Scientist: The target is a bacterial methylated-DNA-[protein]-cysteine S-methyltransferase DNA binding domain-containing protein: MQPFTERVVAIIQSIPAGKVMTYGQIAAMAGSPRGARQVVRILHAMSGKYGLPWHRVVNAKGEIAIGNEGGELQRAFLQAEGVEAGAGGRIDLQLYQL

The starting nanobody, numbered sequentially rather than by an antibody scheme, is: QLQLVESGGGLVQPGGSLRLSCEASGFLVSATTTGWYRQAPGKQRELVAFIQSSGPIVYADSVKGRFTISRDNAKNTVYLQMNSLRPEDTAIYYCAKLRQTGEGPSLRYEFYWGKGTPVTVSS

Modelled complex:
Amino acid sequence: MQPFTERVVAIIQSIPAGKVMTYGQIAAMAGSPRGARQVVRILHAMSGKYGLPWHRVVNAKGEIAIGNEGGELQRAFLQAEGVEAGAGGRIDLQLYQL
Amino acid sequence: QLQLVESGGGLVQPGGSLRLSCEASGFLVSATTTGWYRQAPGKQRELVAFIQSSGPIVYADSVKGRFTISRDNAKNTVYLQMNSLRPEDTAIYYCAKLRQTGEGPSLRYEFYWGKGTPVTVSS
Repeated sequence: MQPFTERVVAIIQSIPAGKVMTYGQIAAMAGSPRGARQVVRILHAMSGKYGLPWHRVVNAKGEIAIGNEGGELQRAFLQAEGVEAGAGGRIDLQLYQL
Repeated sequence: QLQLVESGGGLVQPGGSLRLSCEASGFLVSATTTGWYRQAPGKQRELVAFIQSSGPIVYADSVKGRFTISRDNAKNTVYLQMNSLRPEDTAIYYCAKLRQTGEGPSLRYEFYWGKGTPVTVSS
């Protein structure tokens, strides 16, 4: 596993229940501030293998998809951890971002 | 080869109970996001319950307190215990395993679906 990938996985595994992080935040912490798209790819490739809390990762606006099964599931997991999404599926990052 | 095999569906009276099983092969239920969706005739599939290795168990509001999801890692099986069944619980129940795909700039989440097990709740 490449060092950047290892750092991304470790950062995502560290997100506690009730908090979220953005793709860009994770990329910057892992050492590549412009690497948000690589974080997306790592989540897609590694979440099942490492049991990653994928639901705790959101985009820079705090948005999650509404109207598809995966986004609906993400919202359900976040809600069960006390993270509420507003109208349109937006998470208040001032309140929930780690 | 990834497989999800559901069983335990059937006909039951209102107030009754059923236990659905989903035996998995080709992946470990303990390491994945696996659970249940259901689809009534003419309706969209809806979330019922999901379990994963990180984070809480989740239930749809309509089934909380009546349904319990669990897993047996030694048997690689996910269960749905359905109590206090109502006619509106009538549906095909699908075992589902989260599948993540990575194309373009957006996260995409899909599922591997079982064939489904029908549940009918009627007097």

Colleague: All structures and binding changes here are computed by a model, not measured.

Scientist: Is the mutant with Q100M and P105D expected to keep, gain or lose binding?

Colleague: Likely to gain a great deal. In CDR3, Q100 hydrogen-bonds to target S47, whereas methionine lies against H44, S47 and W54 and bonds to H44 through its backbone. D105 turns a simple contact with target R37 into a salt bridge. Either burial or charge pairing could help, and this mutant becomes the parent.

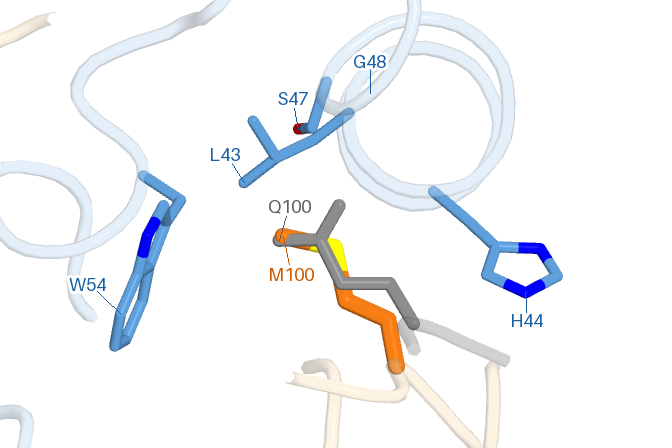
Q100M beside target H44, S47 and W54, with the old side chain gray, the new one orange and target residues blue. These views use one predicted model apiece and draw its polar contacts as dashes; the text goes by what most predictions agree on, which may be fewer bonds.

Scientist: D105T with F111R would impair recognition of the target. True?

Colleague: True, severely, in the prediction. Threonine still touches target R37 but cannot pair with its charge. R111 gains a salt bridge to target E72 while giving up phenylalanine's contacts with G70 and L73, and binder framework residues Y37 and R45 lose their hold on target E69.

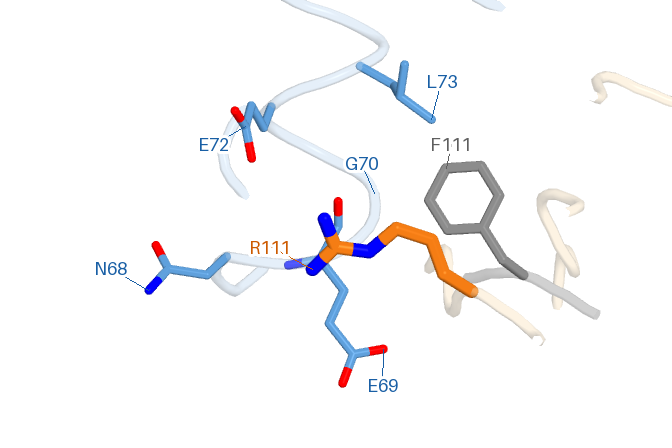
F111R near target E69, G70, E72 and L73.

Scientist: Is complex formation favoured or disfavoured by Y109Q?

Colleague: Strongly disfavoured, the model says. Glutamine at this CDR3 position still meets target W54 and G70 and adds a hydrogen bond to Q74, but the backbone bond to G70 disappears. A flexible amide probably fills this site less well than a broad ring.

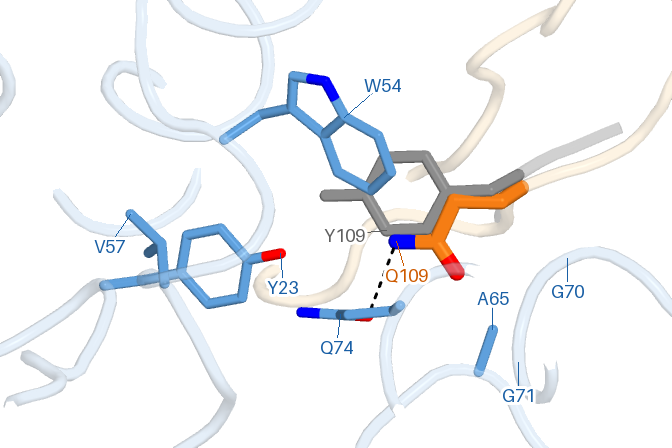
Y109Q among target W54, A65, G70 and Q74.

Scientist: What happens to binding when the nanobody carries M100L and E103S?

Colleague: It probably deteriorates sharply. Branched leucine keeps target W54 but loses methionine's contacts with H44 and S47. Binder E103 has no stable partner, and serine only grazes target V40. I suspect the leucine, though the swaps are not separated.

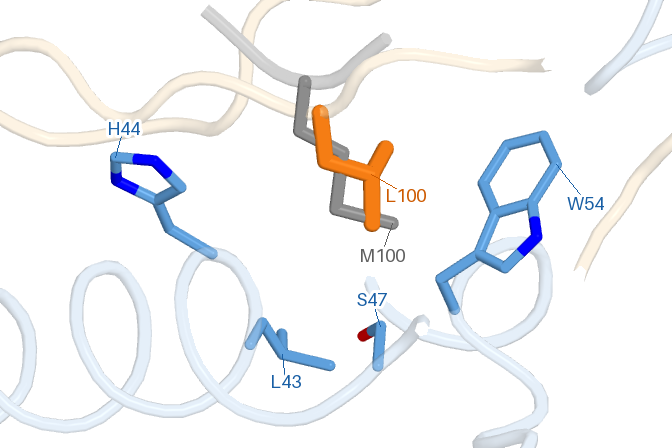
M100L beside target H44, S47 and W54.

Scientist: Should the P56E mutant keep, gain or lose binding?

Colleague: It is predicted to gain. In CDR2, proline rests against target F77, A80 and E81. Glutamate instead forms a salt bridge with target R56, which seems to outweigh sitting near the like charge of E81. This becomes the parent.

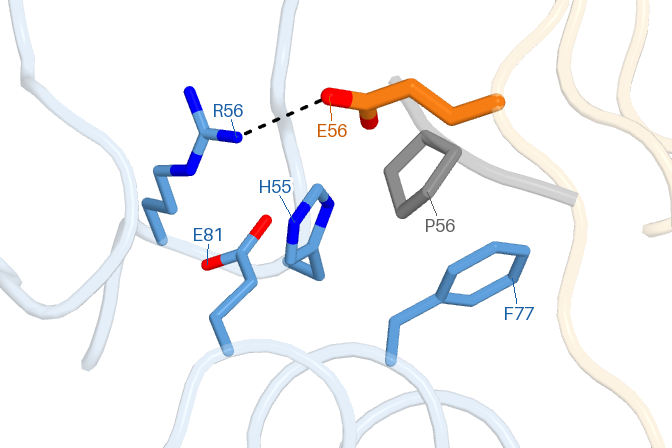
P56E near target R56, F77 and E81, with the old binder laid onto the new pose.

Scientist: M100N with Y109H would weaken recognition. Is that so?

Colleague: Yes, the computed loss is large. Short, polar asparagine keeps the backbone bond to target H44 but none of methionine's packing. H109 retains tyrosine's contacts with target W54, G70 and Q74 and adds a hydrogen bond to Q74. The contacts implicate asparagine more, without clearing histidine.

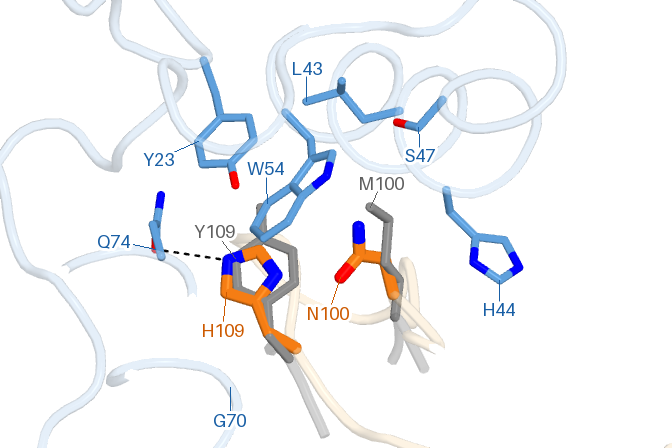
Y109H and M100N with target H44, S47, W54, G70 and Q74.

Scientist: Do A31I and S53R together favour or disfavour the complex?

Colleague: They are expected to disfavour it. In CDR1, isoleucine only brushes target G48, much as alanine does. R53 in CDR2 bonds to the backbone of target G48 and K49 but lacks serine's close fit against G48, while binder T33 loses target W54.

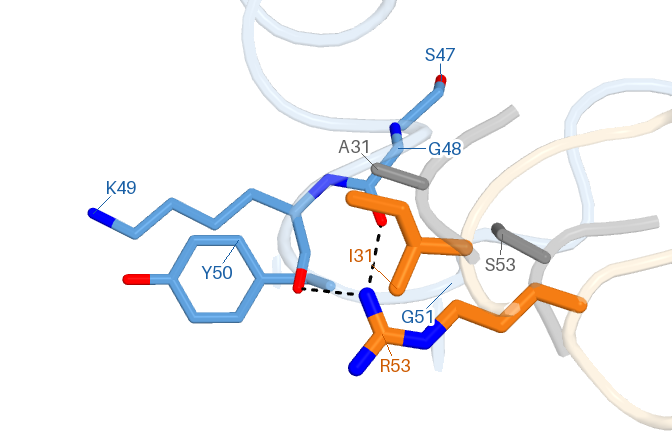
S53R and A31I beside target G48, K49 and G51.

Scientist: How does binding respond to S54I with S106T?

Colleague: It probably falls steeply. Binder residue 54 shifts from target G51 to P53, and its neighbours Q52 and S53 lose hydrogen bonds to target W54 and G48, respectively. In CDR3, T106 gives up serine's contact with target Y23 and hardly reaches V40. Either loop could be responsible.

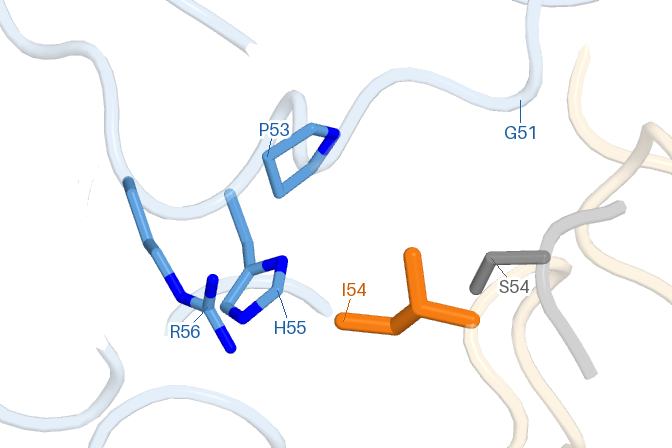
S54I near target G51 and P53.

Scientist: Would F50W with Y109G keep, gain or lose binding?

Colleague: Likely lose it. W50 in CDR2 covers the same target residues as phenylalanine, L73 and F77. Glycine removes the ring that meets target W54, G70 and Q74, leaving only glancing contacts. The missing ring is a plausible cause, but the tryptophan's share is unknown.

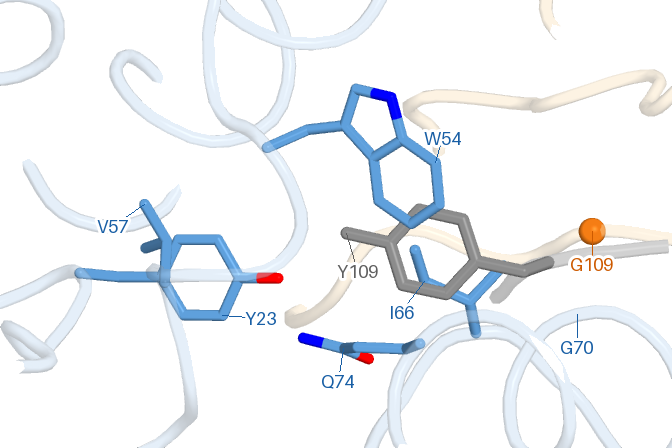
Y109G among target W54, I66, G70 and Q74.

Scientist: L98D would impair recognition. True?

Colleague: True, and heavily, by prediction. This CDR3 leucine sits against target W54, while aspartate finds no lasting contact. Binder T33 also stops resting on W54. A short, charged side chain is presumably a poor partner for that largely nonpolar ring.

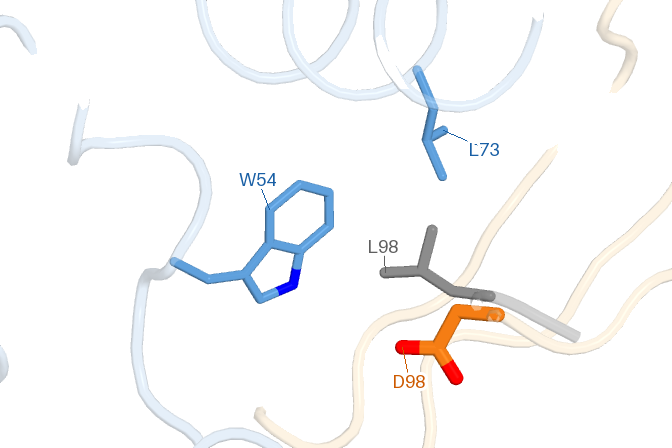
L98D beside target W54 and L73.

Scientist: Is the complex favoured or disfavoured when L98D comes with F111Y?

Colleague: Strongly disfavoured again in the model. D98 still lacks leucine's contact with target W54. Y111 keeps target E69 and L73, loses G70 and adds a hydrogen bond to the E69 backbone, which does not rescue the mutant.

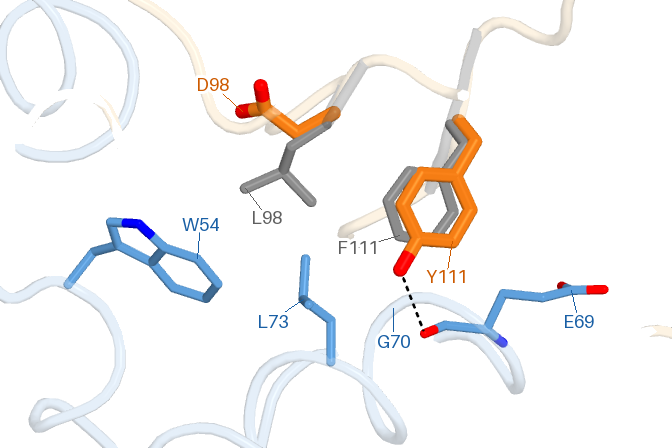
F111Y and L98D with target W54, E69, G70 and L73.

Scientist: What happens with Q52T and Y109F?

Colleague: Binding probably deteriorates. The shorter threonine in CDR2 keeps target F77 but loses glutamine's hydrogen bonds to W54 and H55. F109 preserves tyrosine's packing and adds target A65. The visible loss is mainly around the threonine, though the missing tyrosine hydroxyl may also matter.

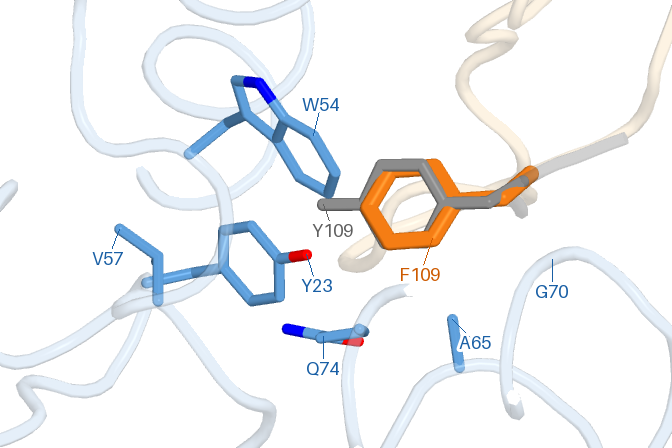
Y109F among target W54, A65, G70 and Q74.

Scientist: Is the mutant with T33Y and Q52D expected to keep, gain or lose binding?

Colleague: Likely to lose it. In CDR1, T33 touches and bonds to target W54, and tyrosine extends to H55 and F77 too. D52 keeps only target F77, dropping glutamine's bonds to W54 and H55. Perhaps a charge beside these rings costs more than the tyrosine offers.

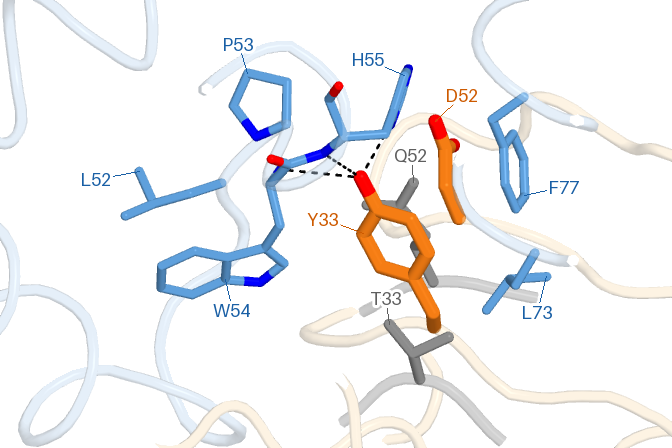
T33Y and Q52D near target W54, H55 and F77.

Scientist: S54L with L98Y would harm recognition. Is that true?

Colleague: Yes, a large decline is predicted. Y98 touches target W54 as leucine does, so its contacts explain little. L54 moves from target G51 to P53, and binder Q52 and S53 lose the same hydrogen bonds as in the S54I mutant. Bulk here may displace CDR2, though neither swap appears alone.

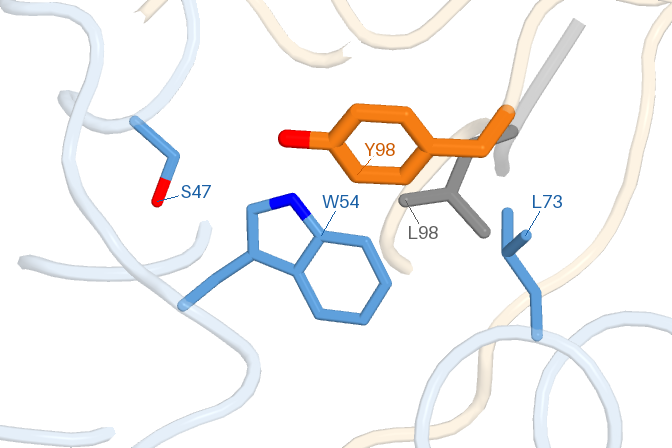
L98Y beside target S47, W54 and L73.

Scientist: Does A31I alone favour or disfavour complex formation?

Colleague: Neither; predicted binding is about level, so the parent stays. Isoleucine settles against target K49, which alanine only skims, and binder T33 loses its hydrogen bond to target W54. This suggests that the earlier loss with A31I and S53R depends on the arginine.

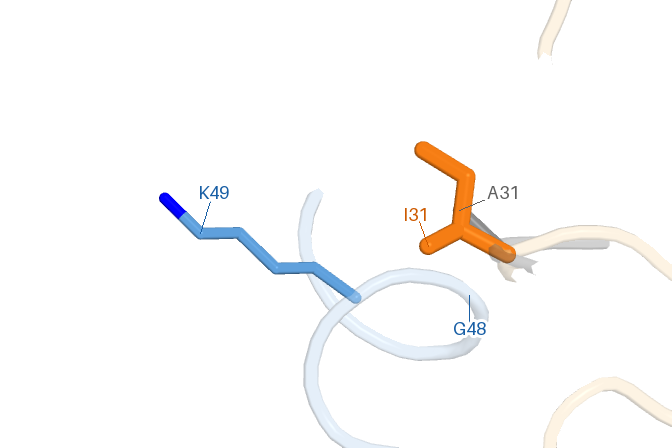
A31I beside target G48 and K49.

Scientist: What happens to binding with E56I and G102P?

Colleague: It probably improves. I56 trades the salt bridge with target R56 for nonpolar contact with F77 and removes the charge near E81. In CDR3, glycine scarcely reaches target V40, whereas proline lies against V40 and H44 and may stiffen the loop. Neither earns sole credit, and both enter the parent.

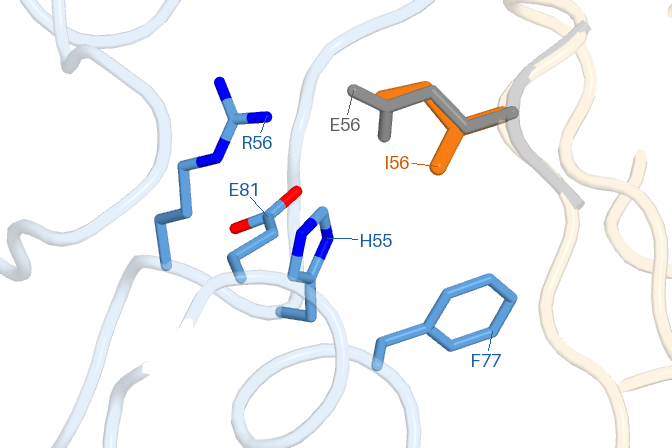
E56I near target R56, F77 and E81.

Scientist: Should L107K keep, gain or lose binding?

Colleague: It is expected to lose binding. This CDR3 leucine nestles against V40, L43 and H44 on a target helix, with a backbone bond to target Y23. Lysine makes no stable contact, and binder P102 and S106 lose target V40 and Y23, respectively. The patch seems to prefer a nonpolar side chain.

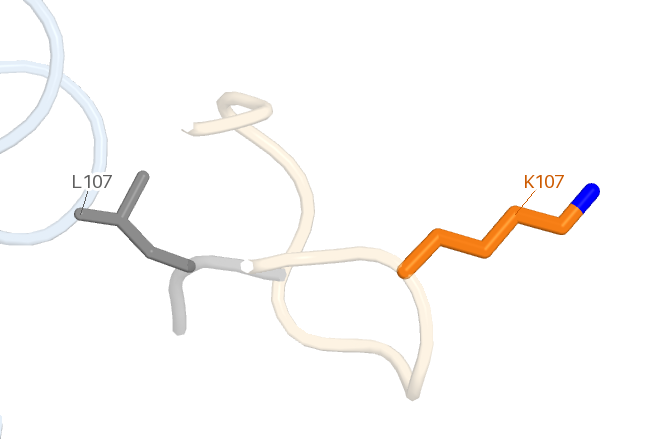
L107K with the old binder laid onto the new pose and no target residue close enough to draw.

Scientist: A31I with Q52M would impair recognition. True?

Colleague: Not true; modelled recognition stays about steady, and the parent is retained. I31 makes firmer contact with target G48. Methionine loses glutamine's hydrogen bond to target H55 but lies along W54, H55 and F77, so packing may substitute for that bond.

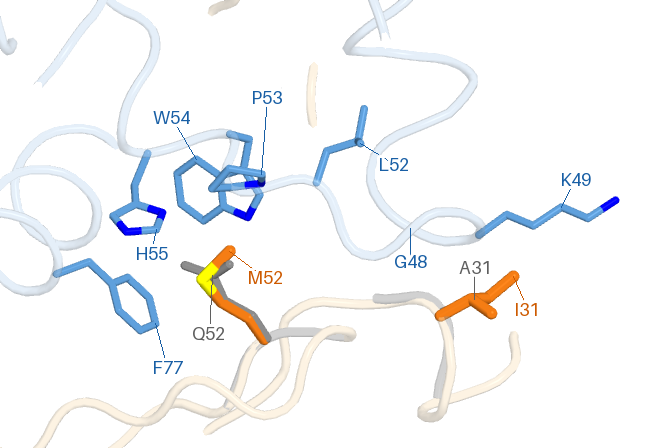
Q52M and A31I with target G48, W54, H55 and F77.

Scientist: Which design ranks highest overall?

Colleague: The one carrying P56I, Q100M, G102P and P105D, predicted to bind far better than the start: QLQLVESGGGLVQPGGSLRLSCEASGFLVSATTTGWYRQAPGKQRELVAFIQSSGIIVYADSVKGRFTISRDNAKNTVYLQMNSLRPEDTAIYYCAKLRMTPEGDSLRYEFYWGKGTPVTVSS

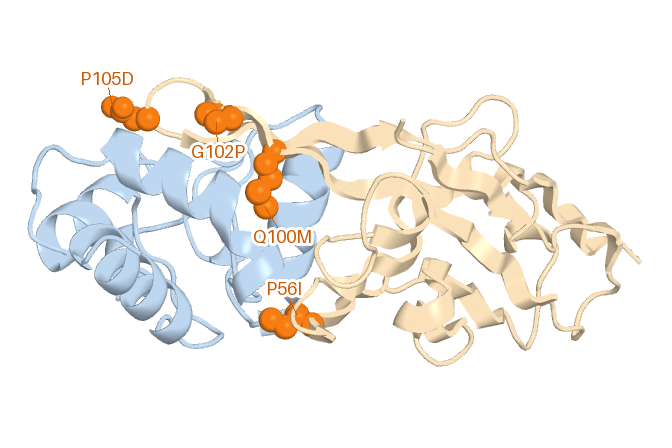
The whole final complex, with the target pale blue, the binder pale orange and side chains that differ from the start as orange spheres.

Scientist: What does this target want from a binder?

Colleague: The predictions favour nonpolar and aromatic cover around target W54, supplied by binder L98, M100 and Y109, with T33 alongside. Binder residue 52 seems to need reach, since mutants with glutamine or methionine fare better than their shorter counterparts. Binder F50, I56, V58 and F111 cover the target helix bearing L73 and F77, while framework Y37 and R45 hold target E69. Along the helix bearing target V40 and H44, the favoured design places P102 and a nonpolar L107, with an acidic D105 facing target R37.

The clearest things to avoid, from single swaps, are aspartate at binder position 98, lysine at 107 and glutamine at 109. Paired swaps also argue, less firmly, against replacing binder M100 or adding bulk at S53 and S54. In these predictions, a new hydrogen bond seldom makes up for lost packing.